The target is a DUF4189 domain-containing protein from Pseudomonadota, possibly a single domain of it.

Target sequence: MRESRYGAVAVYFTNGLWDSRKMFASVHGINSVQRARQMALQACNRKSGRTCKIYFDYGNQCASVVMGQSSQGLEGFPGLSTQRGQAALDAMQKCLAANAKGCEFVMQEECSLPIY

Starting antibody Fv, numbered sequentially along each chain: VH: QVQLVQSGAEVKKPGSSVKVSCKASGGTLNNHIISWVRQAPGQGLEWMGWIYEVLDKTNYAQKFQGRVIITADESSNTAYMELNSLKSEDTAVYYCAKDLDMTIRINGPGFDGSLGIWGQGTMVTVSS VL: DIVLTQTPLSLPVSLGDQASISCRSSQSLLDSDGKNRFHWYLQKPGQSPKLLIYKVSNRASGVPDRFSGSGSGTDFTLKISRVEAEDLGVYFCSQADQGGVITFGAGTKLELK

Modelled complex:
């Protein structure tokens, strides 16, 4: 039987992001979207020392996030795909297409694909 | 696929307030911006404001500044719009709508303004 | 606020006709990234609006290819190559400025002659 898997990404933003590795947390491969959200928030709260919020959750997909500095300010570019490797490529391509500078992964690709 | 389900129709008296809810269901929330748009009978669409949940930011149309309060409750997956000091000209259908863009912009809204998913609408009638 | 002026306000057609709806903005919508935050919606009677075209020319999911959008800056056009009965209703253009303010055109009613 196909079993769904979920992930979630939690963040804390202020005016300016001084250390994205402390202000992002993600979980993947969780069998409940609600539990994935709770775990991501808990991890983000521990890392940041702050009260984080859910950026997004996802199911049966891979996810990645790239951050870069564009003319519109500091921007985060999520990538989502059912194909391994493609979420990271999509996230980076979005950042580069925005003519953003310093595009770098703040969330390496993680997959929450179904289990058969 | 995410669906937006709004609270039921309301009949209100002038001078009172209304609070309309908009709950995401049928999936997970992947978009963090909820806009509120109203439509008076036989009229066009009028944007009221939005909430950018992940950054705890709101933006209100100038016409409604001071009368509208838009909030969200992340735990219940629900957004709210409260309109105060109601007048007969506030009689309208009120819609919530979700942006398709997931880009985060720290110093501004992270959306292109495309409203890809709409609630079913909530009729609010203001009469004495 | 940016004003969007739609023409015509009413467009009577026969099924199978081509239809063209214009939307003009009071100022250029071209942002610093060379993009236009300009969109089209269709509202059928008794229904919520539905997104048809986003960012000028991109069809939303499930929108037939007989719909196309074009334009840049101040002048935008929605075209329907062959009108079908399901296309009848009111079409709205919209924009979002860089401050996040959204405005709509007054609407164009596509109706049978």
């Amino acid at each position: 039987m196909r079993e769904s898997r979920y992930g979630a990404v939690a963040v804390y933003f202020t005016n300016g992001l001084w250390d994205s590795r402390k202000m992002f947390a993600s979980v993947h491969g969780i069998n409940s979207v609600q539990r994935a959200r709770q775990m991501a928030l808990q991890a983000c709260n521990r890392k940041s020392g702050r009260t984080c919020k859910i950026y997004f959750d996802y199911g049966n997909q891979c996810a990645s996030v790239v951050m870069g500095q564009s003319s519109q300010g500091l921007e985060g570019f999520p990538g989502l795909s059912t194909q391994r490797g493609q979420a990271a490529l999509d996230a980076m391509q979005k950042c580069l297409a925005a003519n953003a500078k310093g595009c770098e992964f703040v969330m390496q690709e993680e997959c929450s694909l179904p289990i058969y | 696929q995410v669906q937006l389900v709004q609270s039921g129709a309301e009949v209100k008296k002038p001078g009172s307030s209304v609070k309309v809810s908009c709950k995401a269901s049928g999936g997970t929330l992947n978009n963090h911006i909820i806009s509120w748009v109203r439509q008076a009978p036989g009229q066009g669409l009028e944007w009221m404001g939005w909430i950018y949940e992940v950054l705890d930011k709101t933006n209100y149309a100038q016409k409604f500044q001071g009368r509208v309060i838009i909030t969200a409750d992340e735990s219940s997956n629900t957004a709210y719009m409260e309109l105060n000091s109601l007048k007969s000209e506030d009689t309208a259908v009120y819609y919530c709508a979700k942006d398709l863009d997931m880009t985060i912009r720290i110093n501004g809204p992270g959306f292109d303004g495309s409203l890809g998913i709409w609630g079913q609408g909530t009729m609010v009638t203001v009469s004495s | 606020d940016i004003v969007l002026t739609q023409t015509p306000l009413s467009l009577p057609v026969s099924l199978g006709d081509q239809a063209s709806i214009s939307c003009r903005s009071s100022q250029s919508l071209l942002d610093s990234d060379g993009k236009n935050r300009f969109h089209w919606y269709l509202q059928k009677p008794g229904q919520s609006p539905k997104l048809l075209i986003y960012k000028v020319s991109n069809r939303a999911s499930g929108v037939p290819d007989r719909f196309s959008g074009s334009g840049s800056g101040t002048d935008f056009t929605l075209k329907i190559s062959r009108v079908e009965a399901e296309d009848l209703g009111v079409y709205f253009c919209s924009q979002a400025d860089q401050g996040g303010v959204i405005t709509f055109g007054a609407g164009t009613k596509l109706e049978l002659k």

All structures and outcomes here are computed, not measured: each effect comes from comparing predicted interfaces.

Step 1 makes the heavy-chain replacements N31S, E53H, V54L and T103V. Beforehand, N31 has no lasting contact, the backbone of E53 hydrogen-bonds to target K53, V54 only grazes target V11, K53, I54 and Y55, and T103 rests against target E75 and F77. Computed binding goes up, and this design becomes the incumbent. S31 now meets target Y55, and L54 settles against target V11 and Y55. H53 and V103 keep their predecessors' contacts, while heavy-chain framework residue E74 loses its salt bridge to target R37. The longer leucine may fill a hydrophobic patch better, though no replacement can be credited alone.

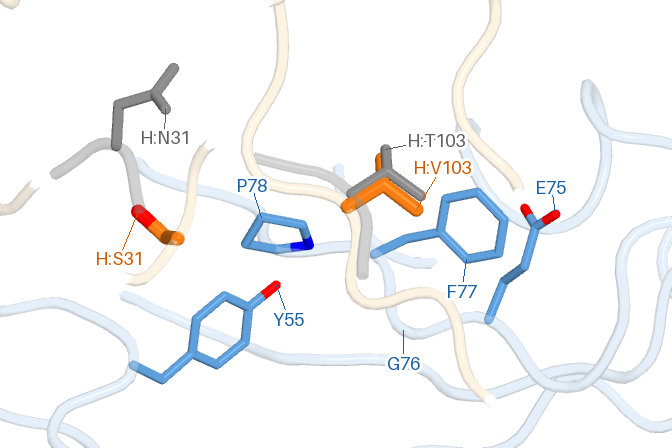
Heavy-chain T103V and N31S near target Y55, E75 and F77, with old side chains in gray, new ones in orange and target residues in blue. Only one of the repeated predictions is pictured each time, with dashes for its possible hydrogen bonds; a bond that most other predictions lack is treated as absent in the text.

Step 2 pairs I104F with I106P in the third heavy-chain binding loop, CDR-H3. I104 lies against target F13 and Y55, and I106 against target F13 and L74; their backbones hydrogen-bond to the backbones of target G76 and L74, respectively. Computed binding rises, so both replacements carry forward. F104 spreads across target F13, Y55, M67, E75 and G76, while P106 makes no steady contact in this model. The broad ring plausibly makes up for lost backbone hydrogen bonds, though proline could also help by stiffening the loop.

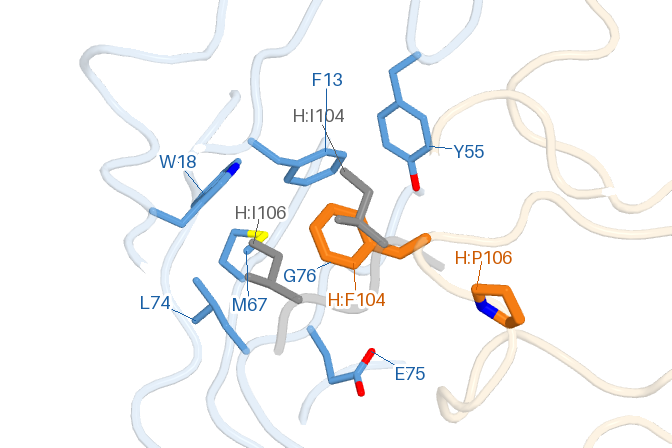
Heavy-chain I104F and I106P with target F13, Y55, M67, L74 and G76.

Step 3 tests heavy-chain L55F, in CDR-H2, where the leucine leans on target F13. Computed binding holds about level, and the incumbent stays. The new ring also meets F13, but heavy-chain L54 and F104 lose touch with that residue, and F104 picks up target V11 and a backbone hydrogen bond to target G76. The contacts seem to be redistributed with little net benefit.

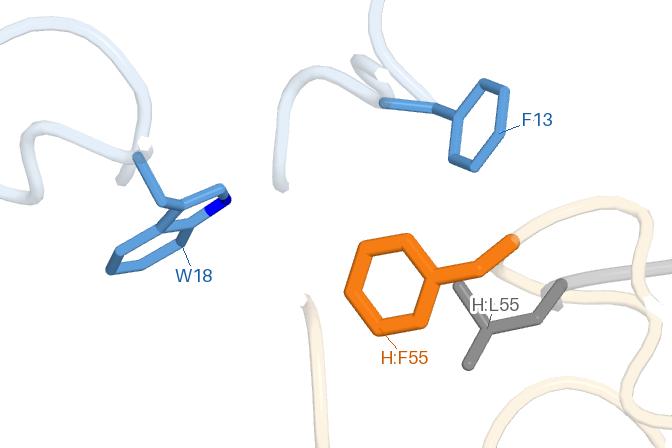
Heavy-chain L55F beside target F13 and W18.

Step 4 introduces heavy-chain N30H and P109L. N30, in CDR-H1, hydrogen-bonds to the backbone of target I54, and P109 sits against target E75, F77 and A98. Computed binding goes down sharply, and the pair is discarded. The variant cannot be placed reliably on the target, so there are no new contacts to read. Histidine may not reproduce asparagine's hydrogen bond, or the loop may need proline's rigidity.

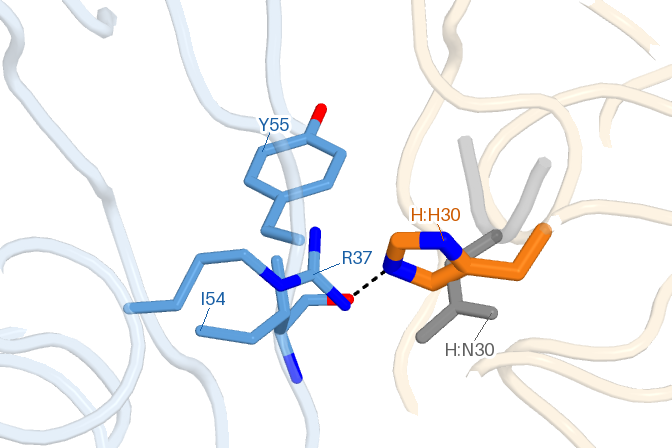
Heavy-chain N30H near target R37, I54 and Y55.

Step 5 combines heavy-chain N30G, again at the residue bonded to target I54, with R105Q. R105 lies along target Q72 and E75, hydrogen-bonding to the backbone of the former and forming a salt bridge with the latter. The result is a large drop in computed binding, and neither replacement is kept. G30 only brushes target I54 and Y55. Q105 finds a hydrogen bond to the backbone of target L74, but being neutral it cannot form the salt bridge. Either lost polar interaction could account for the drop.

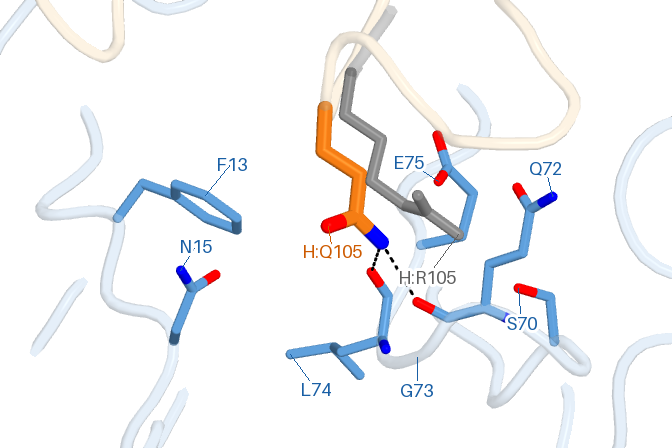
Heavy-chain R105Q with target Q72, L74 and E75.

Step 6 brings heavy-chain T28K, L54D, D56Y and R105Y. In the incumbent, T28 touches target F56, and L54 nestles among target V11, F13, K53 and Y55. D56 and R105 form salt bridges with target K53 and E75, respectively. Computed binding falls steeply, leaving the incumbent in place. No trustworthy pose emerges. Putting a charge into a largely hydrophobic patch while removing the charged partners of K53 and E75 is probably costly, but the blame cannot be divided.

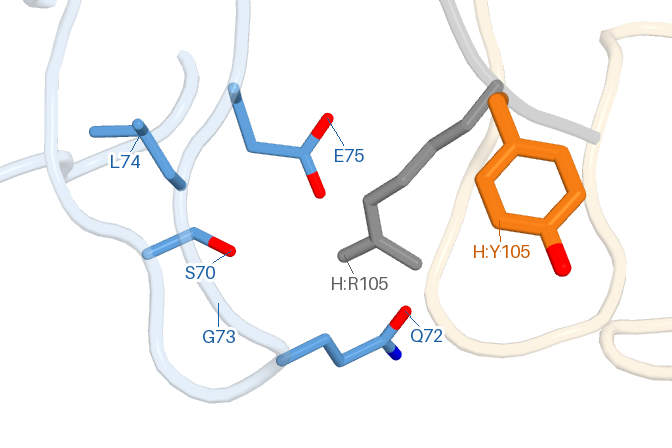
Heavy-chain R105Y, overlaid on the earlier design's pose, near target Q72, L74 and E75.

Step 7 places aromatic rings in the heavy chain with T28F and N30Y. T28 touches target F56, and N30 holds its hydrogen bond to the backbone of target I54. Computed binding goes down by a wide margin, and the variant is set aside. F28 still meets F56, and Y30 rests on I54 without the hydrogen bond. Further away, heavy-chain F104 and P109 lose contact with target E75. Every variant lacking N30 has fared badly, which suggests that its hydrogen bond matters, although each carried another replacement too.

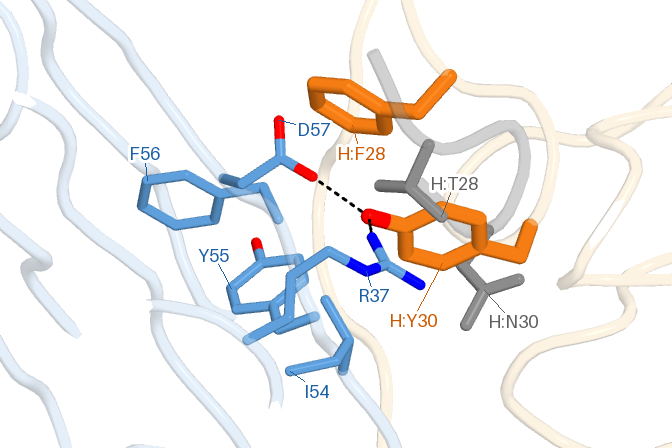
Heavy-chain T28F and N30Y with target R37, I54, F56 and D57.

Step 8 joins heavy-chain L55F to M102R. L55 contacts target F13, while M102 lies on a hydrophobic surface formed by target F56, P78 and L80. There is a large fall in computed binding, so the incumbent stands. The pose shifts, and although F55 still meets F13, R102 keeps only P78 from its old surface, adding a backbone hydrogen bond to target Y55. Since L55F alone was neutral, arginine is the likely cause: its charged tip is a poor match for nonpolar side chains.

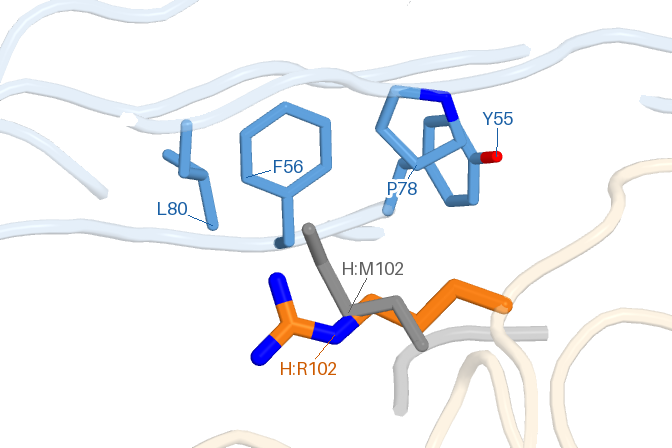
Heavy-chain M102R with target Y55, F56, P78 and L80.

Step 9 takes heavy-chain L55F, at the contact with target F13, together with D99T, at a CDR-H3 position with no lasting target contact. Computed binding goes up, and both enter the incumbent. F55 meets F13, and heavy-chain F104 gains target V11 and the backbone hydrogen bond to target G76, much as in step 3. That comparison points to D99T, alone or in concert with F55. T99 makes no steady contact either, so any effect is presumably indirect, through loop shape or the removal of a negative charge.

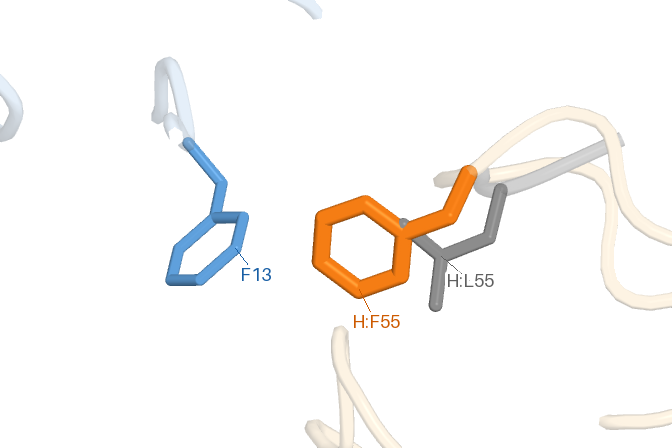
Heavy-chain L55F next to target F13.

Step 10 turns to light-chain D97N, in CDR-L3, where the aspartate has no regular contact with the target. Computed binding is essentially unchanged, and the replacement is not adopted. N97 also stays clear, and heavy-chain F104 gains a contact with target F24 to no evident benefit. The charge at this light-chain position appears to matter little.

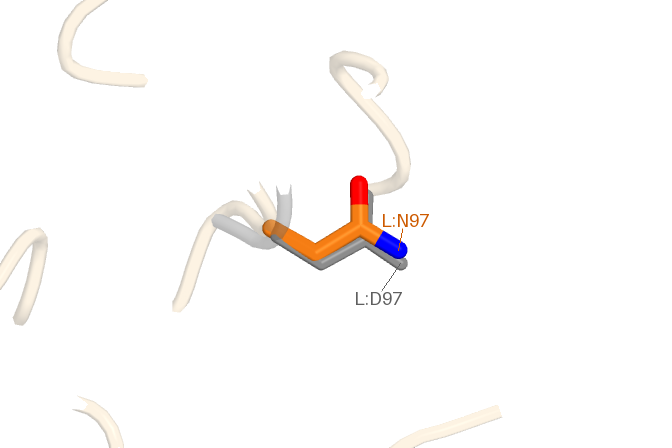
Light-chain D97N, with no target residue close enough to be drawn.

Step 11 tries heavy-chain S31Y and F104Y. S31 sits against target Y55, and F104 lies among target V11, Y55, M67 and G76, with its backbone hydrogen bond to G76. Computed binding drops heavily, and the incumbent is retained. The prediction yields no dependable arrangement of the complex. Tyrosine may be too bulky for serine's place, or the added hydroxyl at position 104 may be unwelcome in mostly nonpolar surroundings.

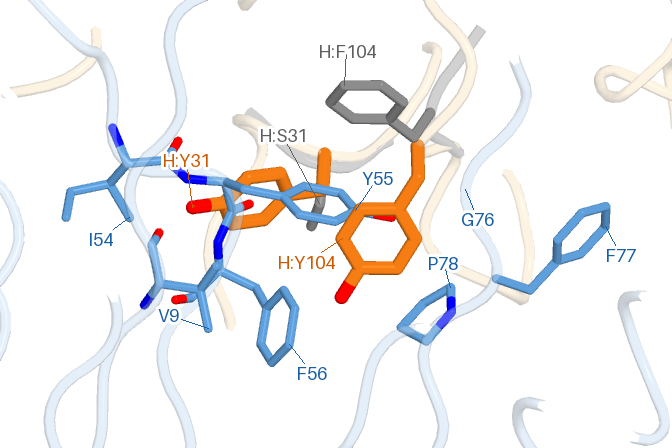
Heavy-chain F104Y and S31Y, overlaid on the earlier design's pose, near target V9, Y55, F56 and G76.

Step 12 makes the single replacement heavy-chain H53D. The histidine hydrogen-bonds to target K53 through its backbone. Computed binding goes far down, so histidine stays. D53 hardly reaches K53 and forms no salt bridge with it. Heavy-chain L54 takes over the backbone hydrogen bond, and heavy-chain P106 loses a contact it had developed with target L74. These modest changes do not explain so large a loss, but they show that a nearby lysine does not guarantee an acid a partner.

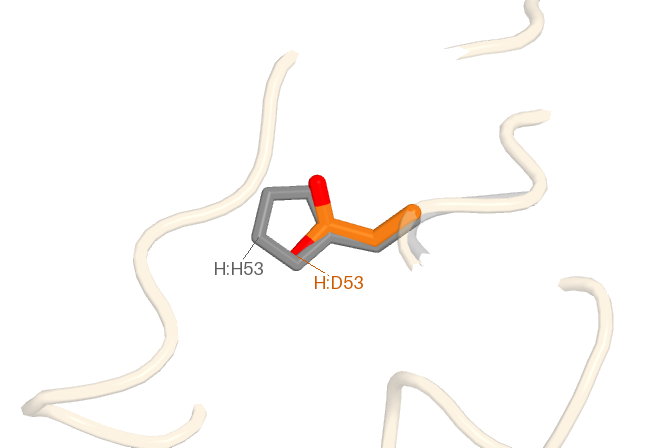
Heavy-chain H53D, with no target residue near enough to be shown.

Step 13 combines heavy-chain H53D, R105L and P106F with light-chain S32Q. H53 has its backbone bond to target K53, R105 contacts target Q72 and pairs with target E75, and P106 rests on target F13 and L74. Light-chain S32 just skims target S71. Computed binding declines, and the set is dropped. This time D53 keeps the backbone bond. L105 lies along target Q72, G73 and E75 without a salt bridge, and neither F106 nor light-chain Q32 makes steady contact. The loss is smaller than with H53D alone, so the other replacements may partly offset it and cannot each be assumed harmful.

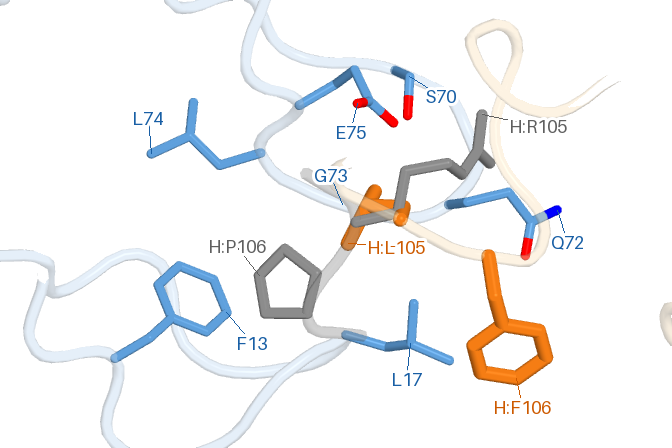
Heavy-chain R105L and P106F with target F13, Q72, L74 and E75.

Step 14 tests heavy-chain H32Y, at a CDR-H1 position with no persistent target contact. Computed binding goes up, making this the incumbent. Y32 has no steady contact either, but elsewhere in the heavy chain T28 gains a hydrogen bond to target R37, E74 meets target K53, and the backbone of V103 hydrogen-bonds to target Y55. The tyrosine may support the loops from behind, helping them seat better.

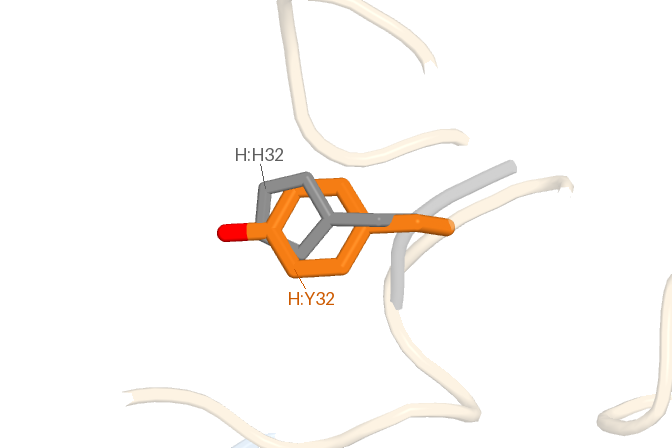
Heavy-chain H32Y, with no target residue within drawing range.

Step 15 makes heavy-chain F55L, V103I, R105I and G110R. F55 touches target F13, the backbone of V103 bonds to target Y55, R105 forms its salt bridge with target E75, and G110 only grazes target Q72. Computed binding goes down, and none is carried forward. L55 still meets F13, and R110 gains a backbone hydrogen bond to Q72. However, I103 has only slight contact with Y55, I105 lies against Q72 and E75 without a charge, and heavy-chain T28 loses its bond to target R37. The lost polar interactions probably outweigh the gain.

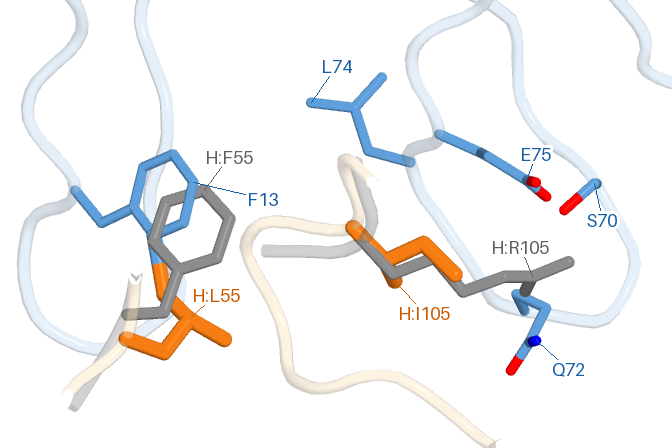
Heavy-chain R105I and F55L with target F13, Q72 and E75.

The best design overall is the incumbent from step 14, carrying heavy-chain N31S, H32Y, E53H, V54L, L55F, D99T, T103V, I104F and I106P. Its computed binding is far above that of the start, and its interface is predicted with confidence.

Final sequence: VH: QVQLVQSGAEVKKPGSSVKVSCKASGGTLNSYIISWVRQAPGQGLEWMGWIYHLFDKTNYAQKFQGRVIITADESSNTAYMELNSLKSEDTAVYYCAKTLDMVFRPNGPGFDGSLGIWGQGTMVTVSS VL: DIVLTQTPLSLPVSLGDQASISCRSSQSLLDSDGKNRFHWYLQKPGQSPKLLIYKVSNRASGVPDRFSGSGSGTDFTLKISRVEAEDLGVYFCSQADQGGVITFGAGTKLELK

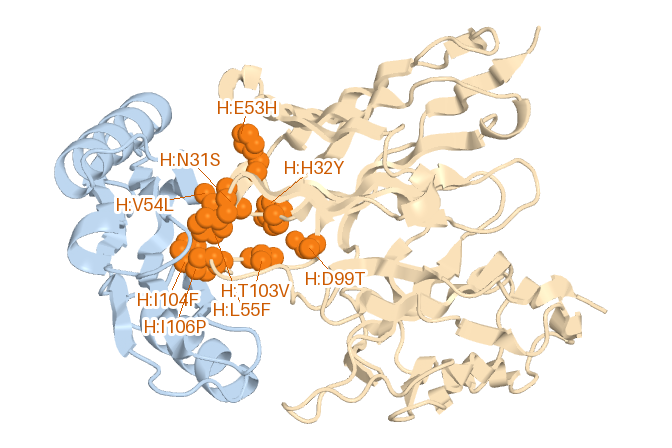
The whole final complex, with the target in pale blue, the binder in pale orange and side chains that differ from the start as orange spheres.

Against this target, the predictions favor a hydrophobic center, supplied mainly by the heavy chain. F104 covers target V11, W18, Y55, M67 and G76, with L54 beside it on V11 and Y55. Target F13 accepts leucine or phenylalanine at heavy-chain position 55 and also meets P106, while the surface around target F56 and P78 suits the uncharged M102.

Around that center, they favor matched polar partners. Heavy-chain D56 and R105 pair with target K53 and E75, and the small heavy-chain residues T28, N30 and S31 hydrogen-bond to target R37 and D57, the I54 backbone and the Y55 backbone, respectively. Light-chain S32, D33 and K35 add hydrogen bonds to target S71 and A97. Behind the interface, heavy-chain Y32 and probably T99 help without steady contacts of their own.

The clearest things to avoid in the heavy chain are aspartate at 53 and arginine at 102. On weaker evidence, because the replacements came in groups, the predictions also disfavor giving up N30 or R105, putting bulky side chains at 28 or 31, burying an acid at 54, and adding a hydroxyl to F104.